Antibody substitutions against a bacterial BRCT domain

The target was a BRCT domain-containing protein from a Dehalococcoidia bacterium, and the binder was an antibody Fv, numbered sequentially along each chain.

Target sequence: MAEKVETEKLPLAGKEFVITGRLESLSRQEAEEKIKALGGTAKDNVTKKTTYLVRGADPGGTKLVKAQELGTPQIDEKELLRILEGKS

Starting design: VH: QVQLVQSGGEVKKPGASVKVSCKASGYDFEDAVISWVRQAPGQGLEWMGWILPFNGKTNYEQKFQGRVTMTTDTSTGTAYMELRSLTSDDTAVYYCARFELGGDYGEPTVALDVWGQGTTVTVSS VL: DIQLTQSPDSLAVSLGERATINCKSSQSLSDSDEGKSALAWYQQKPGQPPKLLIYWASTRASGVPDRFSGSGSGTDFTLTISSLQAEDVAVYYCQQLYDVSLTFGGGTKVDIK

Computed backbone of the complex, before any changes:
């Protein structure tokens, strides 16, 4: 029997992130690695499954439009950092 | 194969309304925006608005705001565009076209990649 | 609203020669994530719906012949038909997909000289 219960208890289990623009405190790759370490996933494109669009500086217009169309919640870098530190 | 098949042409009098249908097949209807574009005789393409079947959200071009209603029926995979208070200036071919939202990874196709055959609406007294 | 201006309104080109169509946007269409401009080109033959040729300013859609190419970024874009064929007689439209309003250029009619 797999240890699926431990994976499902991770803070970001089932959460899917897409990052747009540049983050000030860390690189996009670093943010994605931290999301993965907490059980979440990071994808390139906004879809019906996206939990959060993370807005950095100079965000891509087409990802913003998709988030608006889909009703995807948007968070900024400060909110992301709180989530990654466990202070959601 | 992805297809958009539209309802047949219509002749209307000024002041009437028209409702054009667009039946989608070959893809998950909720995975794409449906845009409506019209073309008056001898004129260019004019974007009217879009609807996302996933949540029913719409965005209408300002000139049509208040006269147009876009809806979908996800059970049949059909989009509808209703234009009210018709005048002779509304005589045009009306197209539906797909803007696919794309998958999780890679470069999305940012374009209207599949078009319906068009529906001619003639408004005459 | 983003405005697109196409030029010329029409042109006549001999078979096998180059046709060049311009599209200018009232504001930048560059997407910072993709490093590309959200601009598409369409071909429309008489009595037919438009057909996608180019997206992201320079990416050819599937099945589009190599003689069609797009270039430009930001506000200034070009569609080039390197060797005009008889079947290329059509009206060509640019379209911006940068914001929620998907506006078109006015069109450019291409004919055989």
């Amino acid at each position: 029997m797999a240890e699926k219960v431990e994976t499902e208890k991770l803070p970001l289990a089932g959460k899917e992130f897409v990052i747009t623009g540049r983050l000030e405190s860390l690189s996009r790759q670093e943010a994605e690695e931290k999301i993965k370490a907490l059980g979440g996933t990071a994808k390139d494109n906004v879809t019906k499954k996206t939990t959060y669009l993370v807005r950095g500086a100079d965000p891509g217009g087409t990802k913003l439009v998709k988030a608006q169309e889909l009703g995807t919640p948007q968070i900024d870098e400060k909110e992301l950092l709180r989530i990654l530190e466990g202070k959601s | 194969q992805v297809q958009l098949v539209q309802s047949g042409g219509e002749v209307k009098k000024p002041g009437a309304s028209v409702k054009v249908s667009c039946k989608a097949s070959g893809y998950d209807f909720e995975d794409a925006v449906i845009s409506w574009v019209r073309q008056a005789p001898g004129q260019g393409l004019e974007w009217m608005g879009w609807i996302l079947p996933f949540n029913g959200k719409t965005n209408y071009e300002q000139k049509f705001q208040g006269r147009v209603t876009m809806t979908t029926d996800t059970s049949t995979g059909t989009a509808y565009m209703e234009l009210r208070s018709l005048t002779s200036d509304d005589t045009a071919v009306y197209y539906c076209a797909r803007f696919e939202l794309g998958g999780d990874y890679g470069e999305p196709t940012v374009a209207l990649d599949v078009w319906g055959q068009g529906t001619t609406v003639t408004v005459s007294s | 609203d983003i405005q697109l201006t196409q030029s010329p309104d029409s042109l006549a080109v001999s078979l096998g020669e180059r046709a060049t169509i311009n599209c200018k946007s009232s504001q930048s269409l560059s997407d910072s994530d993709e490093g590309k401009s959200a601009l598409a080109w369409y071909q429309q033959k008489p009595g037919q719906p438009p057909k996608l040729l180019i997206y992201w300013a320079s990416t050819r859609a599937s099945g589009v012949p190599d003689r069609f190419s797009g270039s430009g970024s930001g506000t200034d874009f070009t569609l080039t038909i390197s060797s005009l064929q008889a079947e290329d007689v059509a009206v060509y439209y640019c379209q911006q997909l940068y914001d929620v309003s998907l506006t078109f250029g006015g069109g450019t009619k291409v004919d055989i000289k």

The structures and outcomes described here are computed predictions, plausible but never checked by measurement.

In the starting design, heavy-chain CDR-H2 rested on the target helix bearing Glu69 and Leu70, while CDR-H3 ran along the target's Lys43, Asp44 and Asn45. Light-chain CDR-L1 met the target around Gly60 to Lys63, and CDR-L3 touched its Gly61 and Val65.

1. Under heavy-chain L101V and light-chain D99N, binding was predicted to be far worse. Heavy-chain Leu101 had packed against target Leu70 and hydrogen-bonded through its backbone to Lys66, whereas light-chain Asp99 only grazed target Val65. The shorter valine may have fallen short, but the mutant could not be placed reliably.

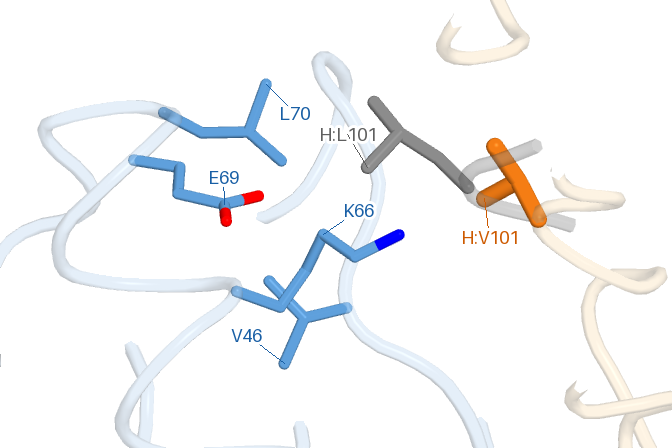
Heavy-chain L101V near target Lys66 and Leu70, with the old side chain gray, the new one orange and target residues blue. In every panel, a dashed line is a polar contact in that particular model; the text counts only contacts that most of the models share.

2. With heavy-chain L101I and light-chain D31T applied, predicted binding went down sharply. Light-chain Asp31 had hydrogen-bonded to target Gly61 and Thr62, a role threonine might fill poorly, and isoleucine reshaped the side chain facing target Leu70. With the pose uncertain, either could have been responsible.

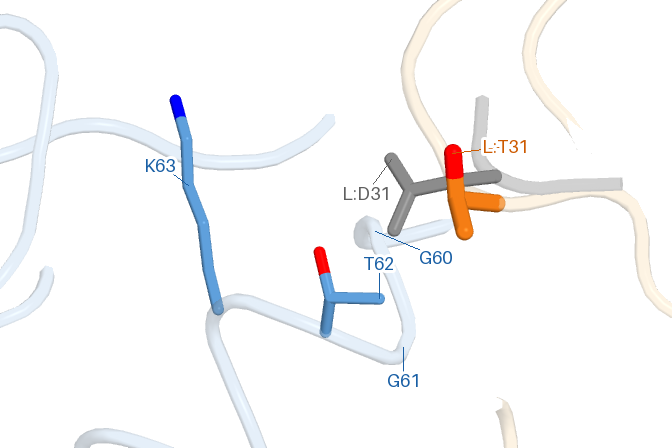
Light-chain D31T, laid onto the earlier design's pose, near target Gly61 and Thr62.

3. The heavy-chain L52N and F54L mutant was likely to bind far less avidly than the current lead. Both original residues had covered target Leu70, also reaching Glu69 and Lys48 respectively. No dependable pose emerged, but a polar amide and a smaller side chain plausibly weakened this hydrophobic patch.

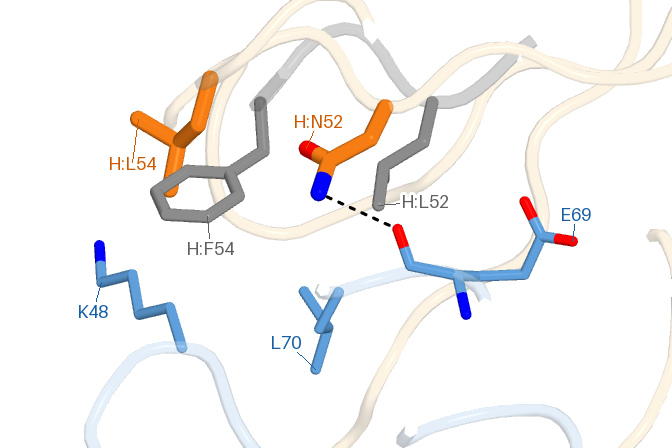
Heavy-chain L52N and F54L near target Lys48, Glu69 and Leu70.

4. With heavy-chain L52N and G103H, the modelled hold on the target loosened. Besides replacing that leucine again, this mutant added bulk where a glycine backbone had hydrogen-bonded to target Asn45. Its placement was too uncertain to separate the effects.

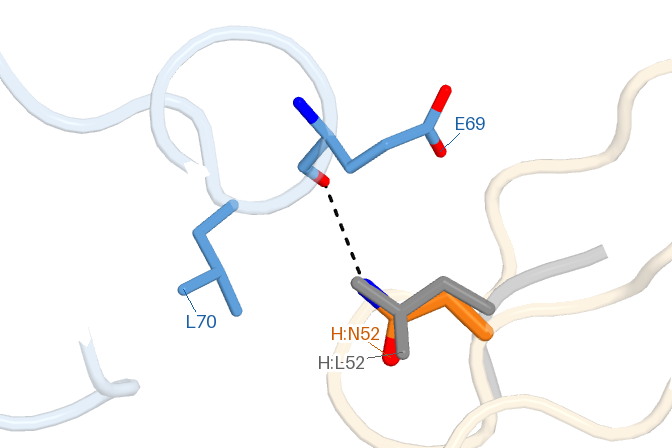
Heavy-chain L52N near target Glu69 and Leu70.

5. Carrying heavy-chain N55L and D104L, the binder was predicted to bind far worse than the current lead. Heavy-chain Asn55 had hydrogen-bonded to the backbone of target Glu69, and heavy-chain Asp104 had formed salt bridges with target Lys43 and Lys49. Leucine side chains can do neither, though no reliable pose showed which loss mattered.

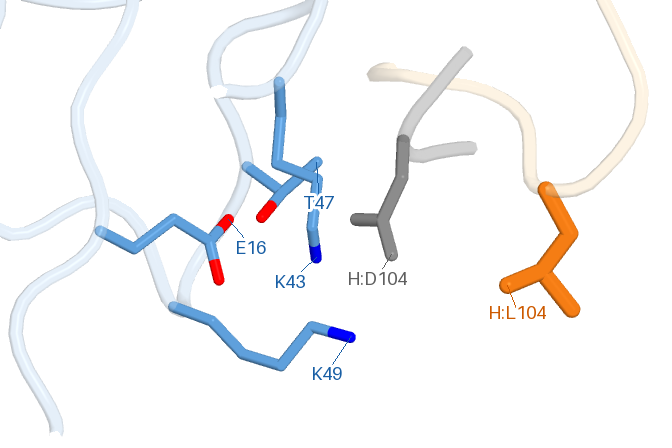
Heavy-chain D104L, laid onto the earlier design's pose, near target Lys43 and Lys49.

6. The light-chain D33Q and Y98M mutant performed far worse than the current lead in the model, and its position was unresolved. Light-chain Asp33 had paired with target Arg28 and Lys63 and hydrogen-bonded to Thr20 and Gly21, while light-chain Tyr98 lay against target Gly61. Removing the charge from such a well-connected residue may have been costly.

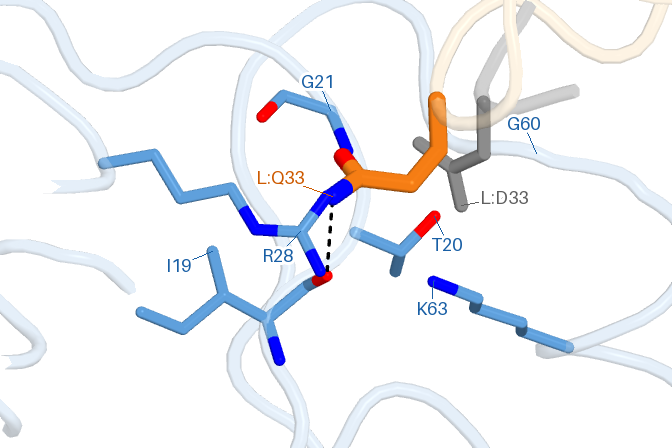
Light-chain D33Q near target Thr20, Arg28 and Lys63.

7. Under heavy-chain Y105V, computed binding was far worse. The tyrosine had packed against target Lys43 and Asp44, with a backbone hydrogen bond to Asn45. The mutant had no trustworthy pose, leaving the drop unexplained.

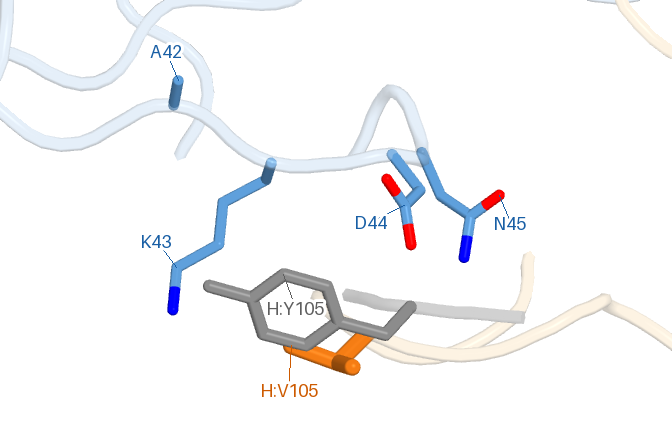
Heavy-chain Y105V near target Lys43, Asp44 and Asn45.

8. With light-chain S101N and L102F applied, predicted binding went up. Neither position had made steady contact, and the asparagine still made none, but the phenylalanine reached target Val65, suggesting useful hydrophobic coverage. Heavy-chain Val33 also gained packing with target Glu69, and light-chain Val100 with target Gln68. This mutant became the current lead.

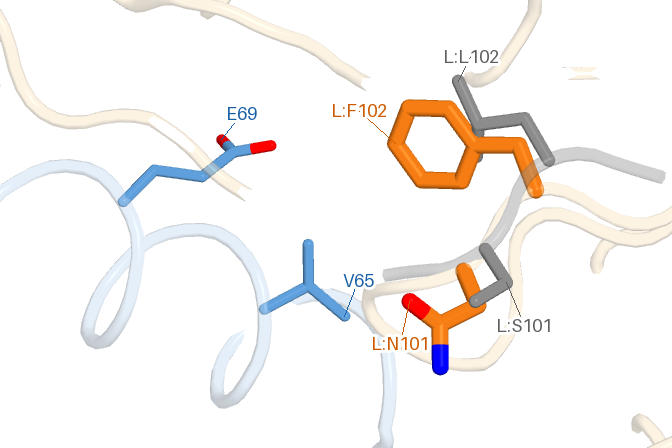
Light-chain L102F and S101N near target Val65 and Glu69.

9. The heavy-chain D104E mutant was likely to bind about as well as the current lead and was not kept. The longer acid reached target Thr47 and still paired with Lys43, but lost Lys49 and remained near the like-charged Glu16. Heavy-chain Tyr105 gained a hydrogen bond to target Lys43, so gains and losses perhaps cancelled.

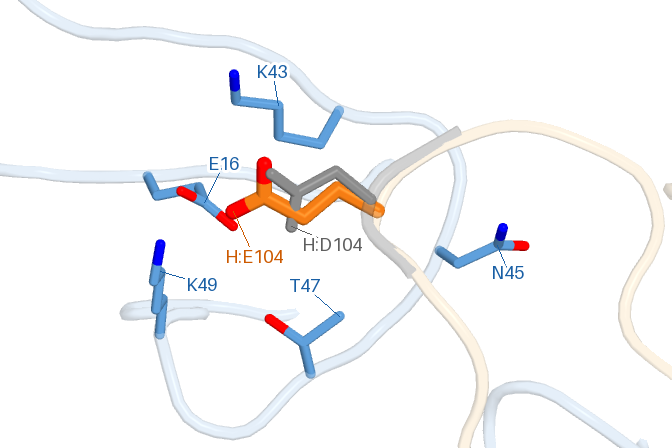
Heavy-chain D104E near target Glu16, Lys43, Thr47 and Lys49.

10. With heavy-chain Y105V, now made on the new lead, the predicted hold was essentially unchanged. Valine only brushed target Lys43 to Asn45, and heavy-chain Asp104 lost its salt bridge to target Lys49. The tyrosine therefore seemed dispensable here, perhaps because the light-chain substitutions added support elsewhere. The lead stayed.

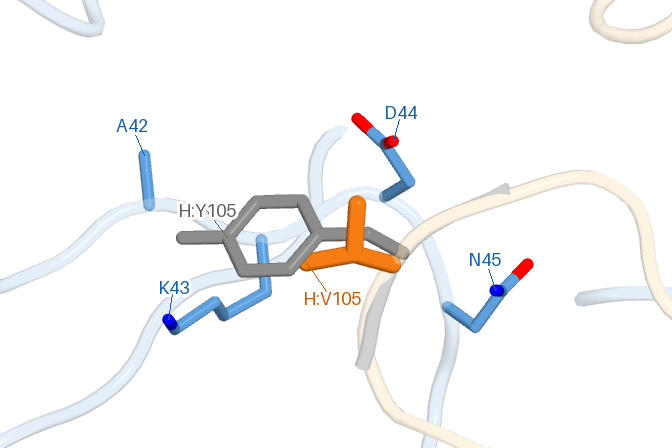
Heavy-chain Y105V near target Lys43, Asp44 and Asn45.

11. Carrying heavy-chain F54S and D104Q, the binder was expected to bind far worse than the current lead. Serine lost the ring's packing against target Lys48 and scarcely reached Leu70. Glutamine gave up both salt bridges but hydrogen-bonded to target Glu16 and kept the backbone bonds. That partial compensation made the missing ring the likelier cause.

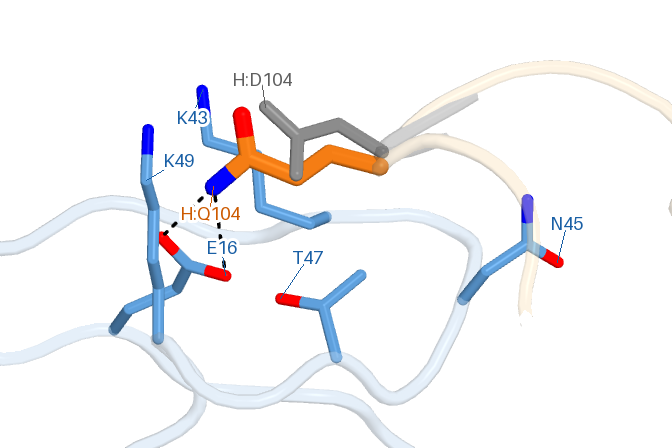
Heavy-chain D104Q near target Glu16, Lys43 and Lys49.

12. The heavy-chain D31L and Y105F mutant performed far worse than the current lead in the model. Phenylalanine preserved the tyrosine's contacts, whereas leucine abolished the salt bridge to target Lys48. Since this lead had tolerated even valine at heavy-chain position 105, the lost charge pair was the probable explanation.

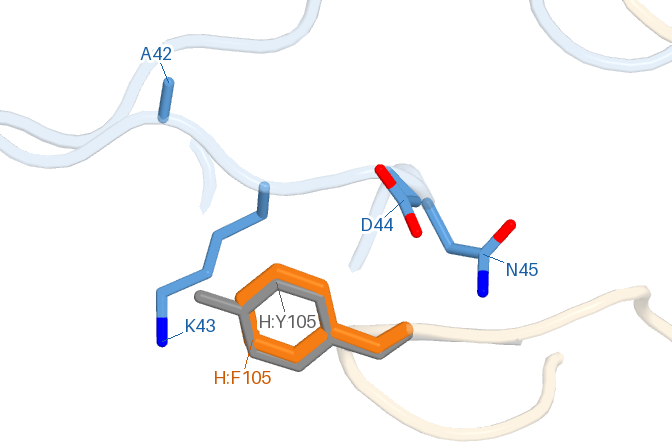
Heavy-chain Y105F near target Lys43, Asp44 and Asn45.

13. Under heavy-chain K57R and D104E, predicted binding was better. Arginine kept lysine's hydrogen bond to the backbone of target Gln68 and added packing against Gly71. Glutamate reached target Thr47 and this time paired with both Lys43 and Lys49, while heavy-chain Tyr105 hydrogen-bonded to target Lys43. D104E alone had been neutral, pointing to the arginine or the combination. Both were carried forward.

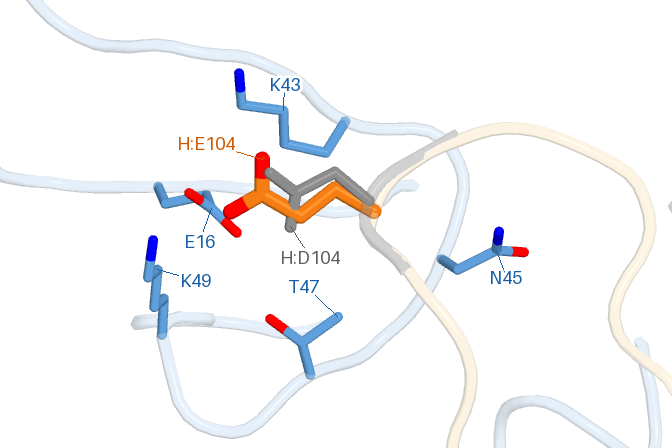
Heavy-chain D104E near target Lys43, Thr47 and Lys49.

14. With heavy-chain F99K applied, computed binding went up. The phenylalanine had rested against target Lys66, whereas lysine formed a salt bridge with Glu69, apparently supplying a charge partner for an acid already surrounded by binder side chains. Heavy-chain Leu101 regained packing with target Leu70, and heavy-chain Val110 lost its packing with target Thr62. This mutant became the current lead.

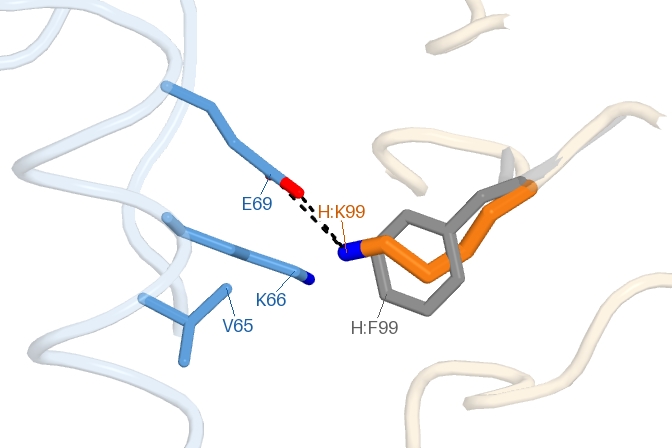
Heavy-chain F99K near target Lys66 and Glu69.

15. The heavy-chain E104S and Y105S mutant was likely to bind about as well as the current lead, which was retained. Both salt bridges and the tyrosine's packing disappeared, although heavy-chain Ser104 still touched target Lys43 and hydrogen-bonded to the Asn45 backbone. In this lead, the two larger side chains apparently contributed less than their contacts implied.

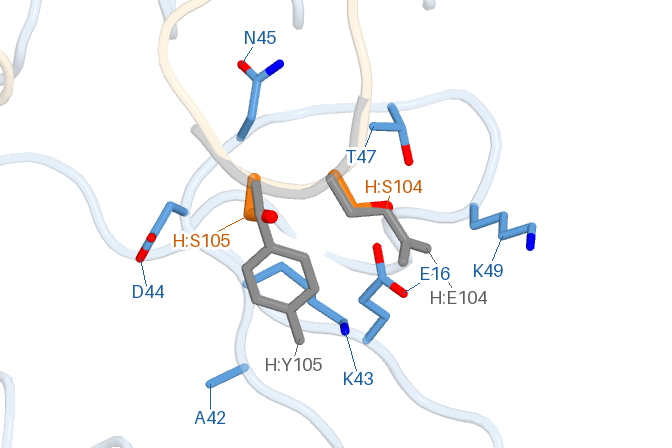
Heavy-chain E104S and Y105S near target Lys43, Asn45 and Lys49.

16. With light-chain D33W and W56Q, the modelled hold loosened. The new tryptophan lay against target Gly21 and Arg22 but gave up the salt bridges to Arg28 and Lys63. Glutamine lost the old tryptophan's packing against target Thr62, and light-chain Asp31 lost its bonds to that residue too. New contacts, including light-chain Glu34 against target Lys63, seemingly could not compensate.

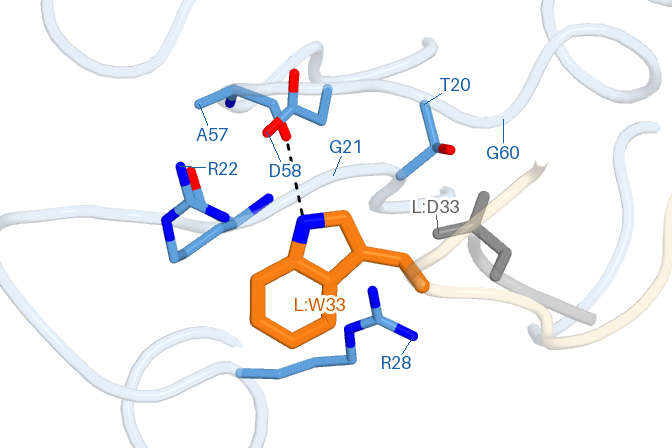
Light-chain D33W near target Gly21, Arg22 and Arg28.

17. Carrying heavy-chain F54Y, the binder was predicted to bind like the current lead. Tyrosine packed against target Lys48 and Leu70 just as phenylalanine had, suggesting that the ring did the work and the hydroxyl added little. It was not kept.

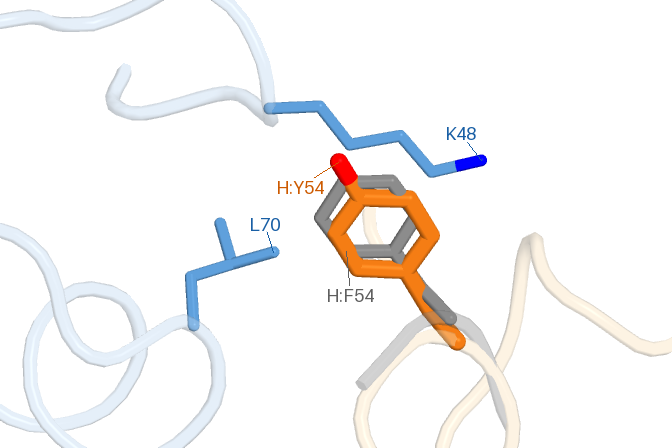
Heavy-chain F54Y near target Lys48 and Leu70.

The best design was mutant 14, combining light-chain S101N and L102F with heavy-chain K57R, F99K and D104E. It was predicted to bind far better than the start, with a confidently modelled interface.

Final design: VH: QVQLVQSGGEVKKPGASVKVSCKASGYDFEDAVISWVRQAPGQGLEWMGWILPFNGRTNYEQKFQGRVTMTTDTSTGTAYMELRSLTSDDTAVYYCARKELGGEYGEPTVALDVWGQGTTVTVSS VL: DIQLTQSPDSLAVSLGERATINCKSSQSLSDSDEGKSALAWYQQKPGQPPKLLIYWASTRASGVPDRFSGSGSGTDFTLTISSLQAEDVAVYYCQQLYDVNFTFGGGTKVDIK

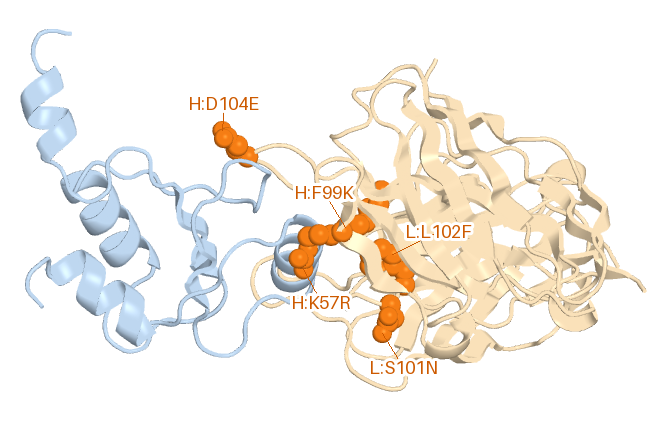
The final complex, with the target pale blue, the binder pale orange and side chains that differ from the start as orange spheres.

The predictions favored covering the target's helix with hydrophobic side chains: heavy-chain Leu52, Leu101 and an aromatic at position 54 against target Leu70, and light-chain Phe102 against target Val65. Along the same helix, they favored heavy-chain Lys99 opposite target Glu69, with heavy-chain Asn55 and Arg57 bonding to the target's backbone.

They also favored keeping three aspartates: heavy-chain Asp31 for target Lys48, light-chain Asp33 for target Arg28 and Lys63, and light-chain Asp31 for target Thr62. Heavy-chain positions 104 and 105 accepted small side chains once the rest of the interface had improved. The changes to avoid were removing those aspartates and making the residues over target Leu70 smaller or polar, although that evidence came from paired substitutions, so the individual costs remained inferences.